# Shaping a minibinder for a MarR family regulator

The target is a MarR family winged helix-turn-helix transcriptional regulator from Desulfocapsaceae. Its binding site is a helical surface that mixes nonpolar and charged side chains.

Target sequence: MQQCHSDSIGRLMYMGTMALKKYLESRLRPYGLTAEQFQVLKNLSMNGGLPQSVVGEAVSKSPANITRILDRLEKKDYLERRDNPNDRRSSLVYLTNAGRDLMDKLLIELADLEEQVTKGIPAGNLAIMRNSLLQVLKNLDSYNNDGGTQE

Starting binder, 69 residues: SGFFSPPPKQLKPILRRAALKELPKLKNPDNKKAIREILEAVKIAKADEKSVLKVARNYKAVMKKIKAQ

Here is the predicted structure of the unmutated complex.
Amino acid sequence: MQQCHSDSIGRLMYMGTMALKKYLESRLRPYGLTAEQFQVLKNLSMNGGLPQSVVGEAVSKSPANITRILDRLEKKDYLERRDNPNDRRSSLVYLTNAGRDLMDKLLIELADLEEQVTKGIPAGNLAIMRNSLLQVLKNLDSYNNDGGTQE
Amino acid sequence: SGFFSPPPKQLKPILRRAALKELPKLKNPDNKKAIREILEAVKIAKADEKSVLKVARNYKAVMKKIKAQ
């Protein structure tokens, strides 16, 4: 990372997130997948069939947005929809064999990505960083839930 | 669990499934042996991150070597 971005902790977290997303998307580009499409497929590979609404909630997408994402993935033959016996208005979404094969390959390919990204950082420093980030998330969650409650 | 990858307990069956799918496609006996060794390593590996990631790295190296042939 270039020294020209000498920034606060907050800016460093933002830049780190954007760099991680960019790295993931570069690994996904040969497969024609966006990070959002990958997260949908990952959720389906970790679970059996899921209602379309549940998939949308898992990736924080609106009903209209999740429908578009699923349509594109179904067109690529990575997933299919079936009738939901518990709710006739909500389809169940399943990986196809092609989707499962793709995800098996990608999940193995990316399995050590976090280790690669944290290479050269001593284990003790990683533990401190993890705990510090968890505290930051706790502070932000408290603020966002209460509209910036003063504790 | 990782942002990009499943937790170790979920990665073990993924590795097993991938290796089993590759095995019948291979013609070279040495490559078949390498994949069978991966399958044994998956079976023996403890369901912890270090053990499972070691097997995943070995599998990727084996497949890279096979693809280079």
């Amino acid at each position: 990372m270039q020294q020209c971005h000498s920034d606060s902790i907050g800016r460093l977290m933002y830049m780190g997130t954007m760099a991680l997303k960019k790295y993931l998307e570069s690994r996904l580009r040969p497969y024609g997948l966006t990070a959002e499409q990958f997260q949908v497929l990952k959720n389906l590979s970790m679970n059996g069939g899921l209602p379309q609404s549940v998939v949308g909630e898992a990736v924080s997408k609106s009903p209209a947005n999740i429908t578009r994402i699923l349509d594109r993935l179904e067109k690529k033959d990575y997933l299919e929809r079936r009738d939901n016996p518990n709710d006739r208005r909500s389809s169940l979404v399943y990986l196809t064999n092609a989707g499962r094969d793709l995800m098996d390959k990608l999940l193995i390919e990316l399995a050590d990505l976090e280790e690669q990204v944290t290479k050269g950082i001593p284990a003790g420093n990683l533990a401190i960083m993890r705990n510090s980030l968890l505290q930051v998330l706790k502070n932000l969650d408290s603020y966002n839930n209460d509209g910036g409650t003063q504790e | 669990s990782g942002f990009f990858s499943p937790p170790p307990k979920q990665l073990k069956p993924i590795l097993r499934r991938a290796a089993l799918k590759e095995l019948p496609k291979l013609k070279n006996p040495d490559n078949k042996k390498a994949i069978r060794e991966i399958l044994e390593a998956v079976k023996i590996a403890k369901a912890d991150e270090k053990s499972v990631l070691k097997v995943a790295r070995n599998y990727k190296a084996v497949m890279k070597k096979i693809k280079a042939q």

The binder meets the site with its N-terminal loop and helices 1 and 3. Each design changes the template, the best binder so far, and is compared with it. All structures and binding outcomes here are computer predictions, not measurements.

## Design 1: p.Phe3Tyr and p.Leu15Arg

What do a loop tyrosine and a helix 1 arginine do together?

Result: Predicted affinity is much lower, and no reliable pose emerges. In the template, Phe3 rests on target Leu24 and Leu15 on target Ile108. A charge beside Ile108 may be costly, but this pair cannot separate the changes. The template stays.

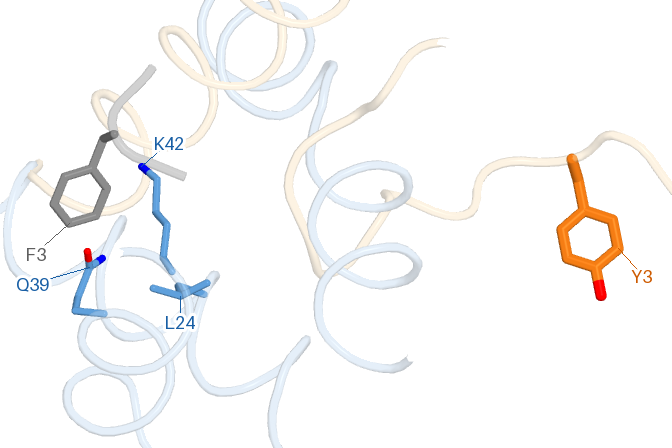
Change p.Phe3Tyr, overlaid on the template's pose near target Leu24, Gln39 and Lys42, with the old side chain gray, the new one orange and target residues blue. In every panel, a dashed line is a polar contact in that particular model; only those that persist from model to model count as bonds in the text.

## Design 2: p.Lys67Asp

Does reversing a charge late in helix 3 matter?

Result: Predicted affinity is about the same. Neither side chain keeps a steady contact with the target, which probably explains the indifference. The change is not kept.

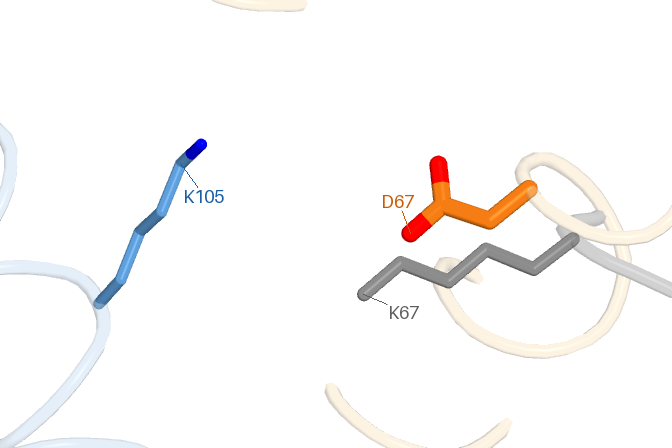
Change p.Lys67Asp with target Lys105.

## Design 3: p.Leu11Lys and p.Leu15Ile

How does helix 1 respond when lysine and isoleucine replace its leucines?

Result: The pair is predicted to diminish binding sharply, leaving no dependable pose. Template Leu11 grazes target Leu107, Ile108 and Ala111, while Leu15 lies against Ile108. Lysine may be a poor partner for this greasy patch, or isoleucine may fit it differently. Both are dropped.

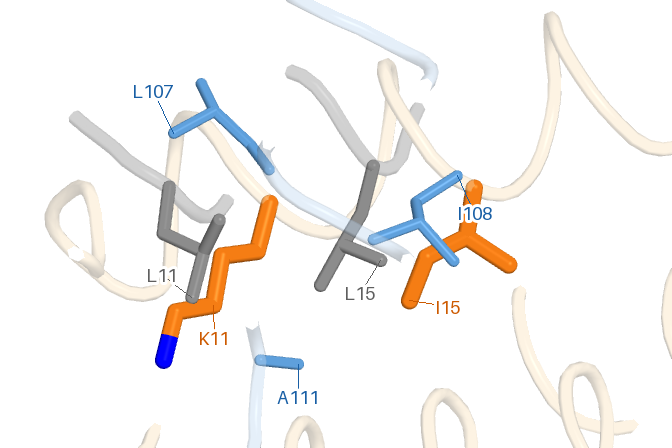
Changes p.Leu11Lys and p.Leu15Ile with target Leu107, Ile108 and Ala111.

## Design 4: p.Leu11His and p.Lys21Tyr

What happens with aromatic rings at these helix 1 positions?

Result: Predicted affinity falls steeply, and the binder cannot be placed confidently. Histidine brings polarity to the nonpolar patch, and tyrosine cannot reproduce Lys21's salt bridge to target Asp101. Either could be responsible, and neither is kept.

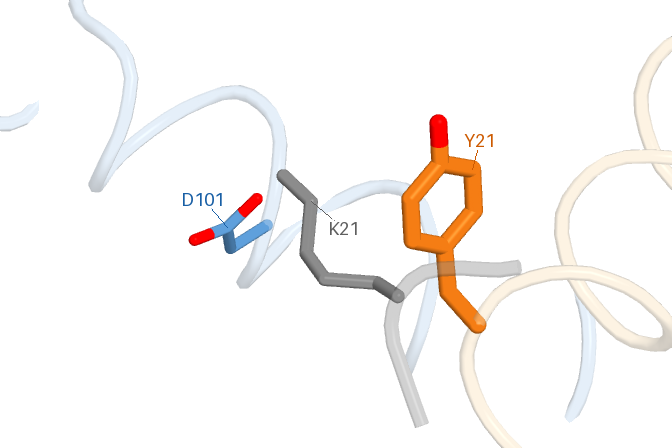
Change p.Lys21Tyr, overlaid on the template's pose beside target Asp101.

## Design 5: p.Gln10Val and p.Ile14Leu

How do valine and leucine fare a turn apart on helix 1?

Result: This design is expected to be a weaker binder. Val10 loses the contact Gln10 makes with target Met46, perhaps because it is shorter, while Leu14 still meets target Asp104, Leu107 and Ile108. Binder Arg57 gains packing on target Asp112, but binder Lys60 nears the like-charged target Arg27. The template stands.

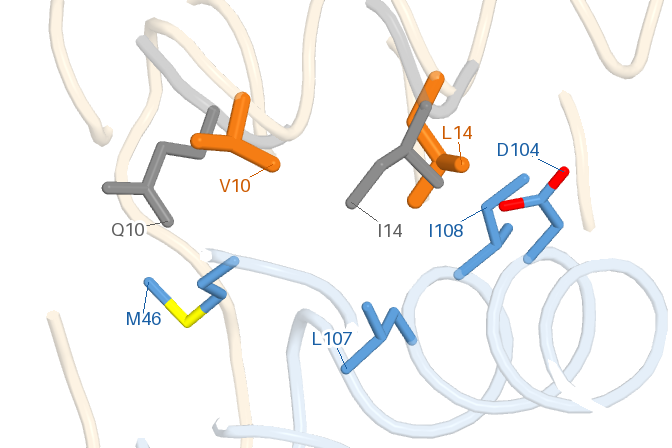
Changes p.Ile14Leu and p.Gln10Val with target Met46, Asp104, Leu107 and Ile108.

## Design 6: p.Lys60Arg

What does exchanging basic residues on helix 3 do?

Result: Predicted affinity hardly moves. Like lysine, arginine lies against target Ile108 and Glu109 and forms a salt bridge with Asp112. Its hydrogen bond simply shifts from the backbone of Glu109 to that of Ile108. Lys60 stays.

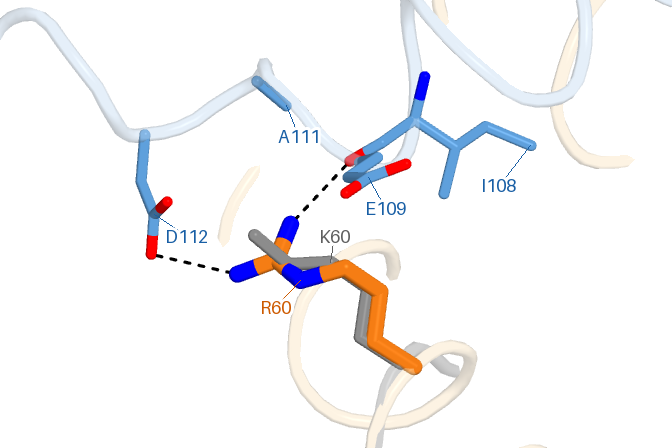
Change p.Lys60Arg with target Ile108, Glu109, Ala111 and Asp112.

## Design 7: p.Phe3Tyr

What does the loop tyrosine do alone?

Result: It is predicted to boost binding. Tyr3 keeps phenylalanine's contact with target Leu24 and adds Leu20, while neighboring binder Phe4 gains target Tyr23 and Val117. The rings appear to settle more fully into this hydrophobic surface, which points to p.Leu15Arg as the likely problem in design 1. This becomes the template.

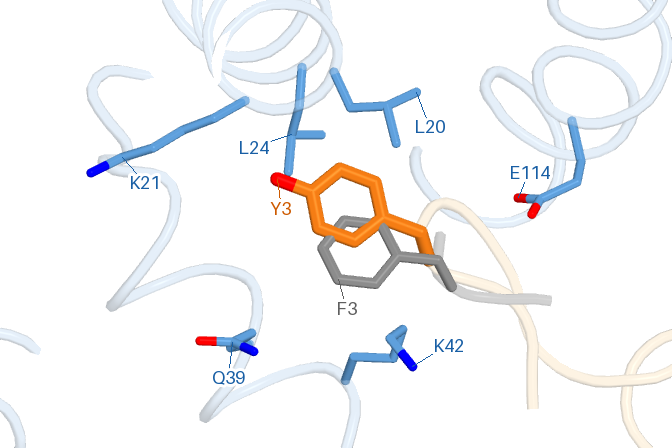
Change p.Phe3Tyr with target Leu20, Lys21, Leu24, Gln39, Lys42 and Glu114.

## Design 8: p.Lys60Arg

How does this helix 3 exchange behave with Tyr3 present?

Result: Predicted affinity is again essentially unchanged. Arginine retains the packing and the bridge to target Asp112, with the same hydrogen bond shift. Either long, positive side chain seems to serve, and the template keeps lysine.

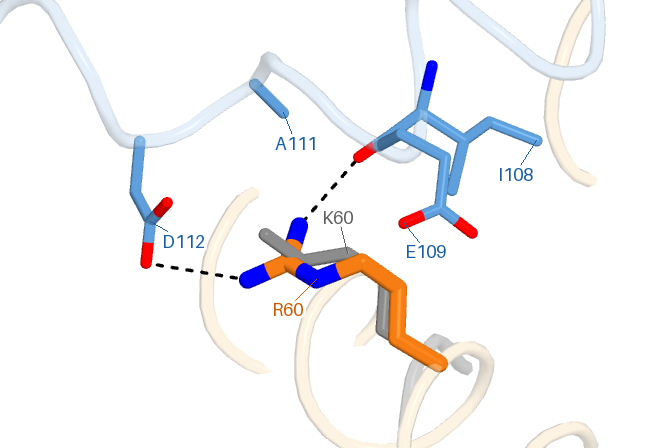
Change p.Lys60Arg with target Ile108, Glu109, Ala111 and Asp112.

## Design 9: p.Gly2Glu and p.Arg57Asn

What follows from an acid in the loop and an amide on helix 3?

Result: The pair is expected to reduce affinity. Glu2 keeps the backbone hydrogen bond to target Lys42 but sits near the like-charged target Glu114. Asn57 gives up the salt bridge to target Glu115 and only brushes Asp112. Binder Tyr3 and Phe4 also lose the packing gained in design 7. Both changes plausibly suit this acidic stretch poorly, and neither is kept.

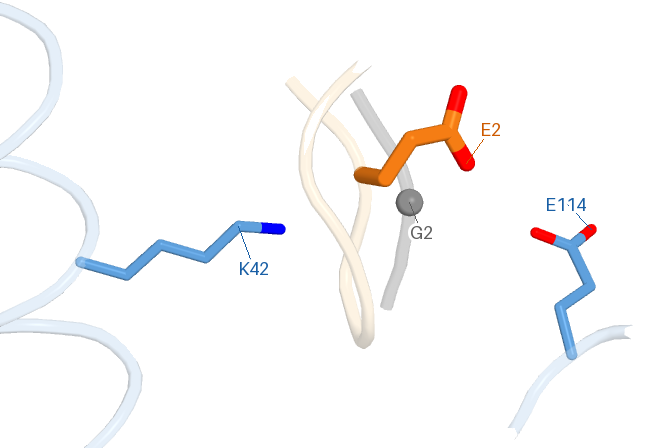
Change p.Gly2Glu with target Lys42 and Glu114.

## Design 10: p.Ser5Met and p.Arg17Trp

What is the effect of bulky, nonpolar residues in the loop and helix 1?

Result: Predicted affinity is far lower, with no trustworthy pose. Tryptophan cannot supply Arg17's salt bridge to target Asp104, although it removes a like charge near target Arg100. Methionine may also crowd the spot where Ser5 touches target Ala111. The causes cannot be separated, and the template stays.

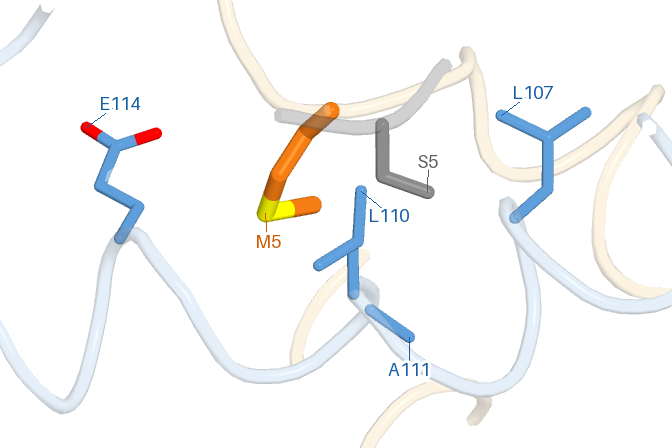
Change p.Ser5Met with target Leu107, Leu110, Ala111 and Glu114.

## Design 11: p.Ser5Tyr and p.Lys60Ala

What if the loop residue grows while the helix 3 residue shrinks?

Result: This is expected to be a much weaker binder. Tyr5 still touches target Ala111 and adds a hydrogen bond to Glu114, but Ala60 loses lysine's packing, hydrogen bond and salt bridge. Binder Phe4 slips off target Tyr23 and Val117, and binder Ile14 off target Leu107. Losing Lys60 may matter greatly, though Tyr5 could also disturb the loop. Both are dropped.

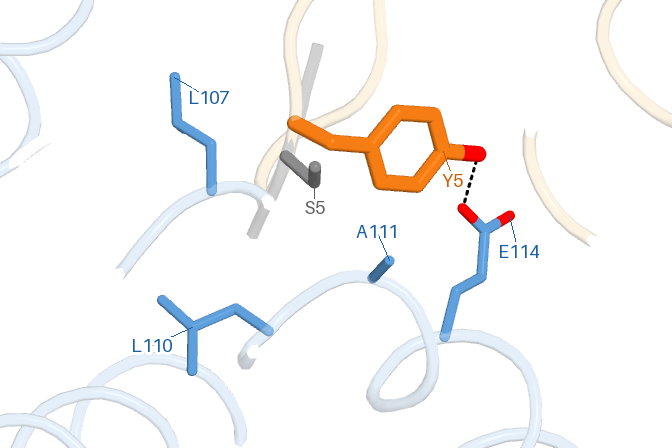
Change p.Ser5Tyr with target Leu107, Leu110, Ala111 and Glu114.

## Design 12: p.Ile14Asn and p.Arg57Tyr

How do asparagine on helix 1 and tyrosine on helix 3 perform?

Result: Predicted affinity falls sharply, and no convincing pose remains. A polar amide replaces the isoleucine covering target Leu107 and Ile108, and tyrosine lacks the charge to pair with target Glu115. Either loss could contribute. The template is unchanged.

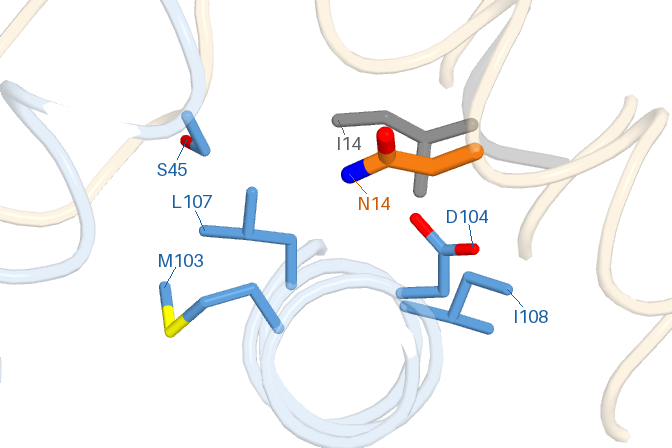
Change p.Ile14Asn with target Ser45, Met103, Asp104, Leu107 and Ile108.

## Design 13: p.Tyr3Gln

What does glutamine do in place of the loop tyrosine?

Result: The change is predicted to diminish binding. Gln3 makes a backbone hydrogen bond to target Lys42 but loses the packing on Leu20 and Leu24. Binder Phe4 also loses target Tyr23, Glu114 and Val117, suggesting that residue 3 helps seat its neighbor. Tyr3 stays.

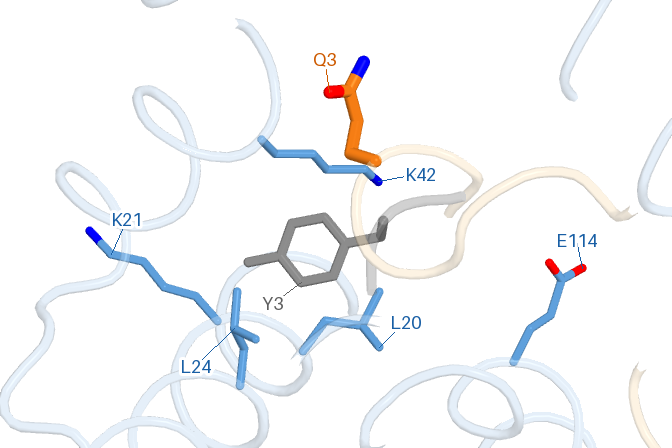
Change p.Tyr3Gln with target Leu20, Lys21, Leu24, Lys42 and Glu114.

## Design 14: p.Leu53Pro

What does proline do at this point in helix 3?

Result: Predicted affinity is lower. Leu53 rests on target Ala111 and Asp112, whereas Pro53 only skims Ala111, and binder Pro6 loses target Met46. Proline has less reach and lacks the backbone NH that supports a helix, so both packing and shape may suffer. Leu53 remains.

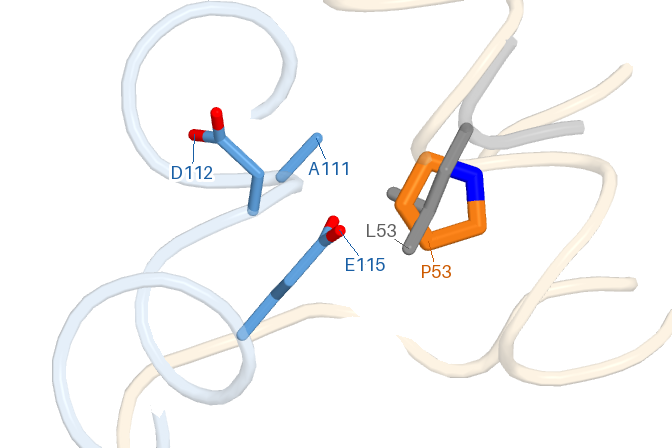
Change p.Leu53Pro with target Ala111, Asp112 and Glu115.

## Design 15: p.Pro24Lys and p.Glu49Asp

Do a lysine on helix 1 and a shorter acid on helix 3 make a difference?

Result: Predicted affinity holds about level. Neither position steadily touches the target before or after, so there is probably little to gain or lose. The changes are not carried forward.

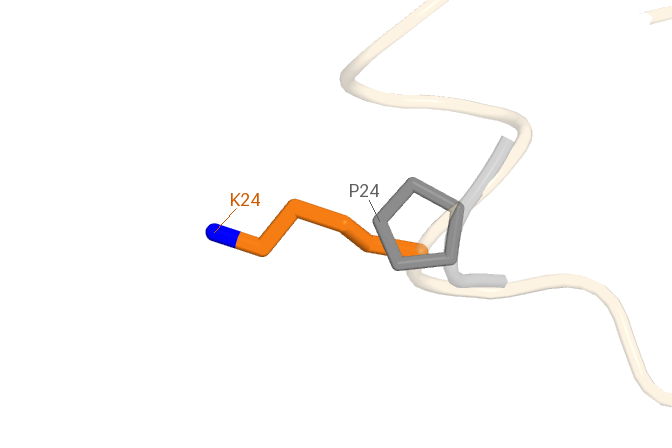
Change p.Pro24Lys, with no target residue close enough to draw.

## Design 16: p.Pro6Val and p.Leu11Met

What comes of valine in the loop and methionine on helix 1?

Result: Predicted affinity rises. Val6 keeps proline's contacts with target Met46 and Leu107 and adds Lys42. Met11 reaches target Leu107 as well as Ile108. Binder Ser1 now touches target Met46, and binder Phe4 and Ser5 gain backbone hydrogen bonds to target Glu114 and Lys42, respectively. A freer loop and a flexible nonpolar side chain may both improve the fit, though neither is tested alone. The pair joins Tyr3 in the new template.

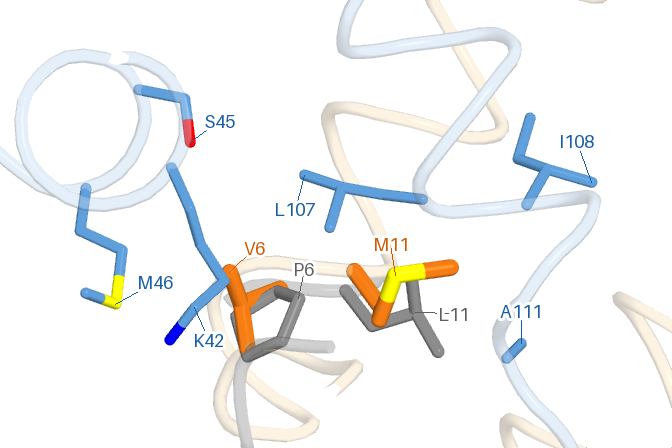
Changes p.Pro6Val and p.Leu11Met with target Lys42, Ser45, Met46, Leu107, Ile108 and Ala111.

## Design 17: p.Gly2Ser and p.Ile14Val

How do serine in the loop and valine on helix 1 compare?

Result: Little difference in affinity is predicted. Ser2 keeps the backbone bond to target Lys42 and adds a hydrogen bond to target Glu114, while binder Tyr3 and Phe4 lose theirs to Glu114, perhaps an even trade. Val14 preserves isoleucine's contacts with target Asp104, Leu107 and Ile108. The template stays.

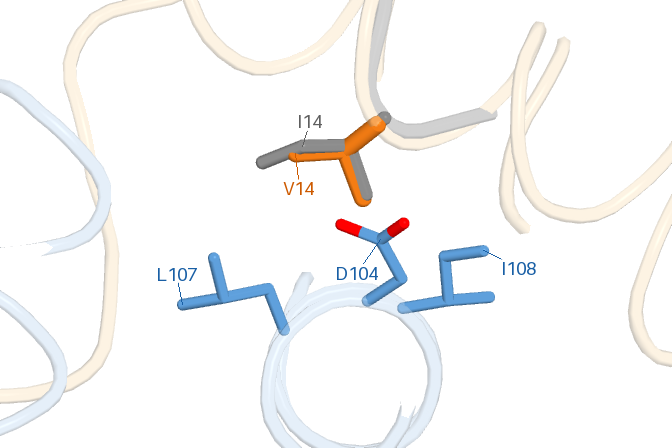
Change p.Ile14Val with target Asp104, Leu107 and Ile108.

## Design 18: p.Asn28Lys and p.Arg57Lys

What do lysines do in the loop after helix 1 and on helix 3?

Result: This design is expected to bind about as well as the template. Residue 28 has no steady target contact either way, and Lys57 preserves the salt bridge to target Glu115. Binder Gln10 gains a hydrogen bond to target Met46's backbone, while binder Tyr3 and Phe4 lose theirs to target Glu114. Neither change is kept.

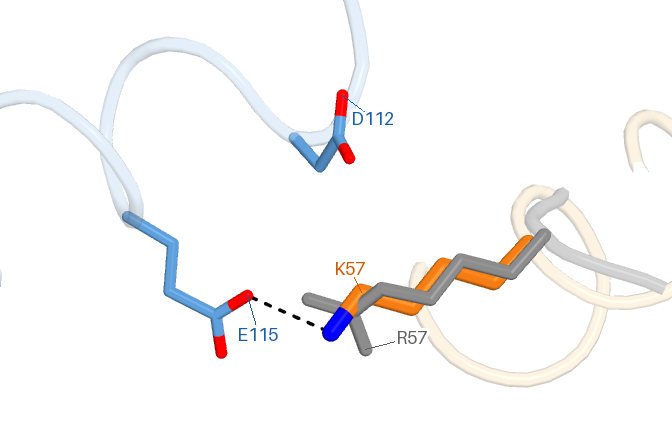
Change p.Arg57Lys with target Asp112 and Glu115.

## What this target asks of a binder

Design 16, carrying p.Phe3Tyr, p.Pro6Val and p.Leu11Met, is the best overall. Its predicted affinity is much higher than the starting binder's, and its interface is modelled with confidence.

Final binder: SGYFSVPPKQMKPILRRAALKELPKLKNPDNKKAIREILEAVKIAKADEKSVLKVARNYKAVMKKIKAQ

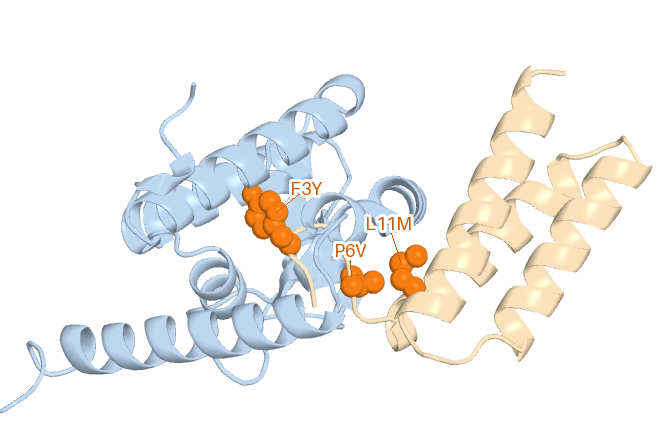
The final complex, with the target pale blue, the binder pale orange and side chains that differ from the start as orange spheres.

The predictions favor aromatic rings at binder positions 3 and 4, covering target Leu20, Tyr23, Leu24 and Val117, with tyrosine preferred at 3. They favor nonpolar side chains around target Leu107 and Ile108: Val6 with Met11, isoleucine or valine at 14, and Leu15. Binder Leu53 extends this packing to target Ala111.

The target's acidic residues appear to want positive partners: binder Lys21 for Asp101, Arg17 for Asp104, and lysine or arginine at 60 for Asp112 and at 57 for Glu115. Binder positions 24, 28, 49 and 67 seem tolerant.

The predictions disfavor glutamine at 3 and proline at 53. On less certain evidence from paired changes, they also argue against polar or charged residues at 11, 14 and 15, bulk at 5, an acid at 2, and removing the salt bridges.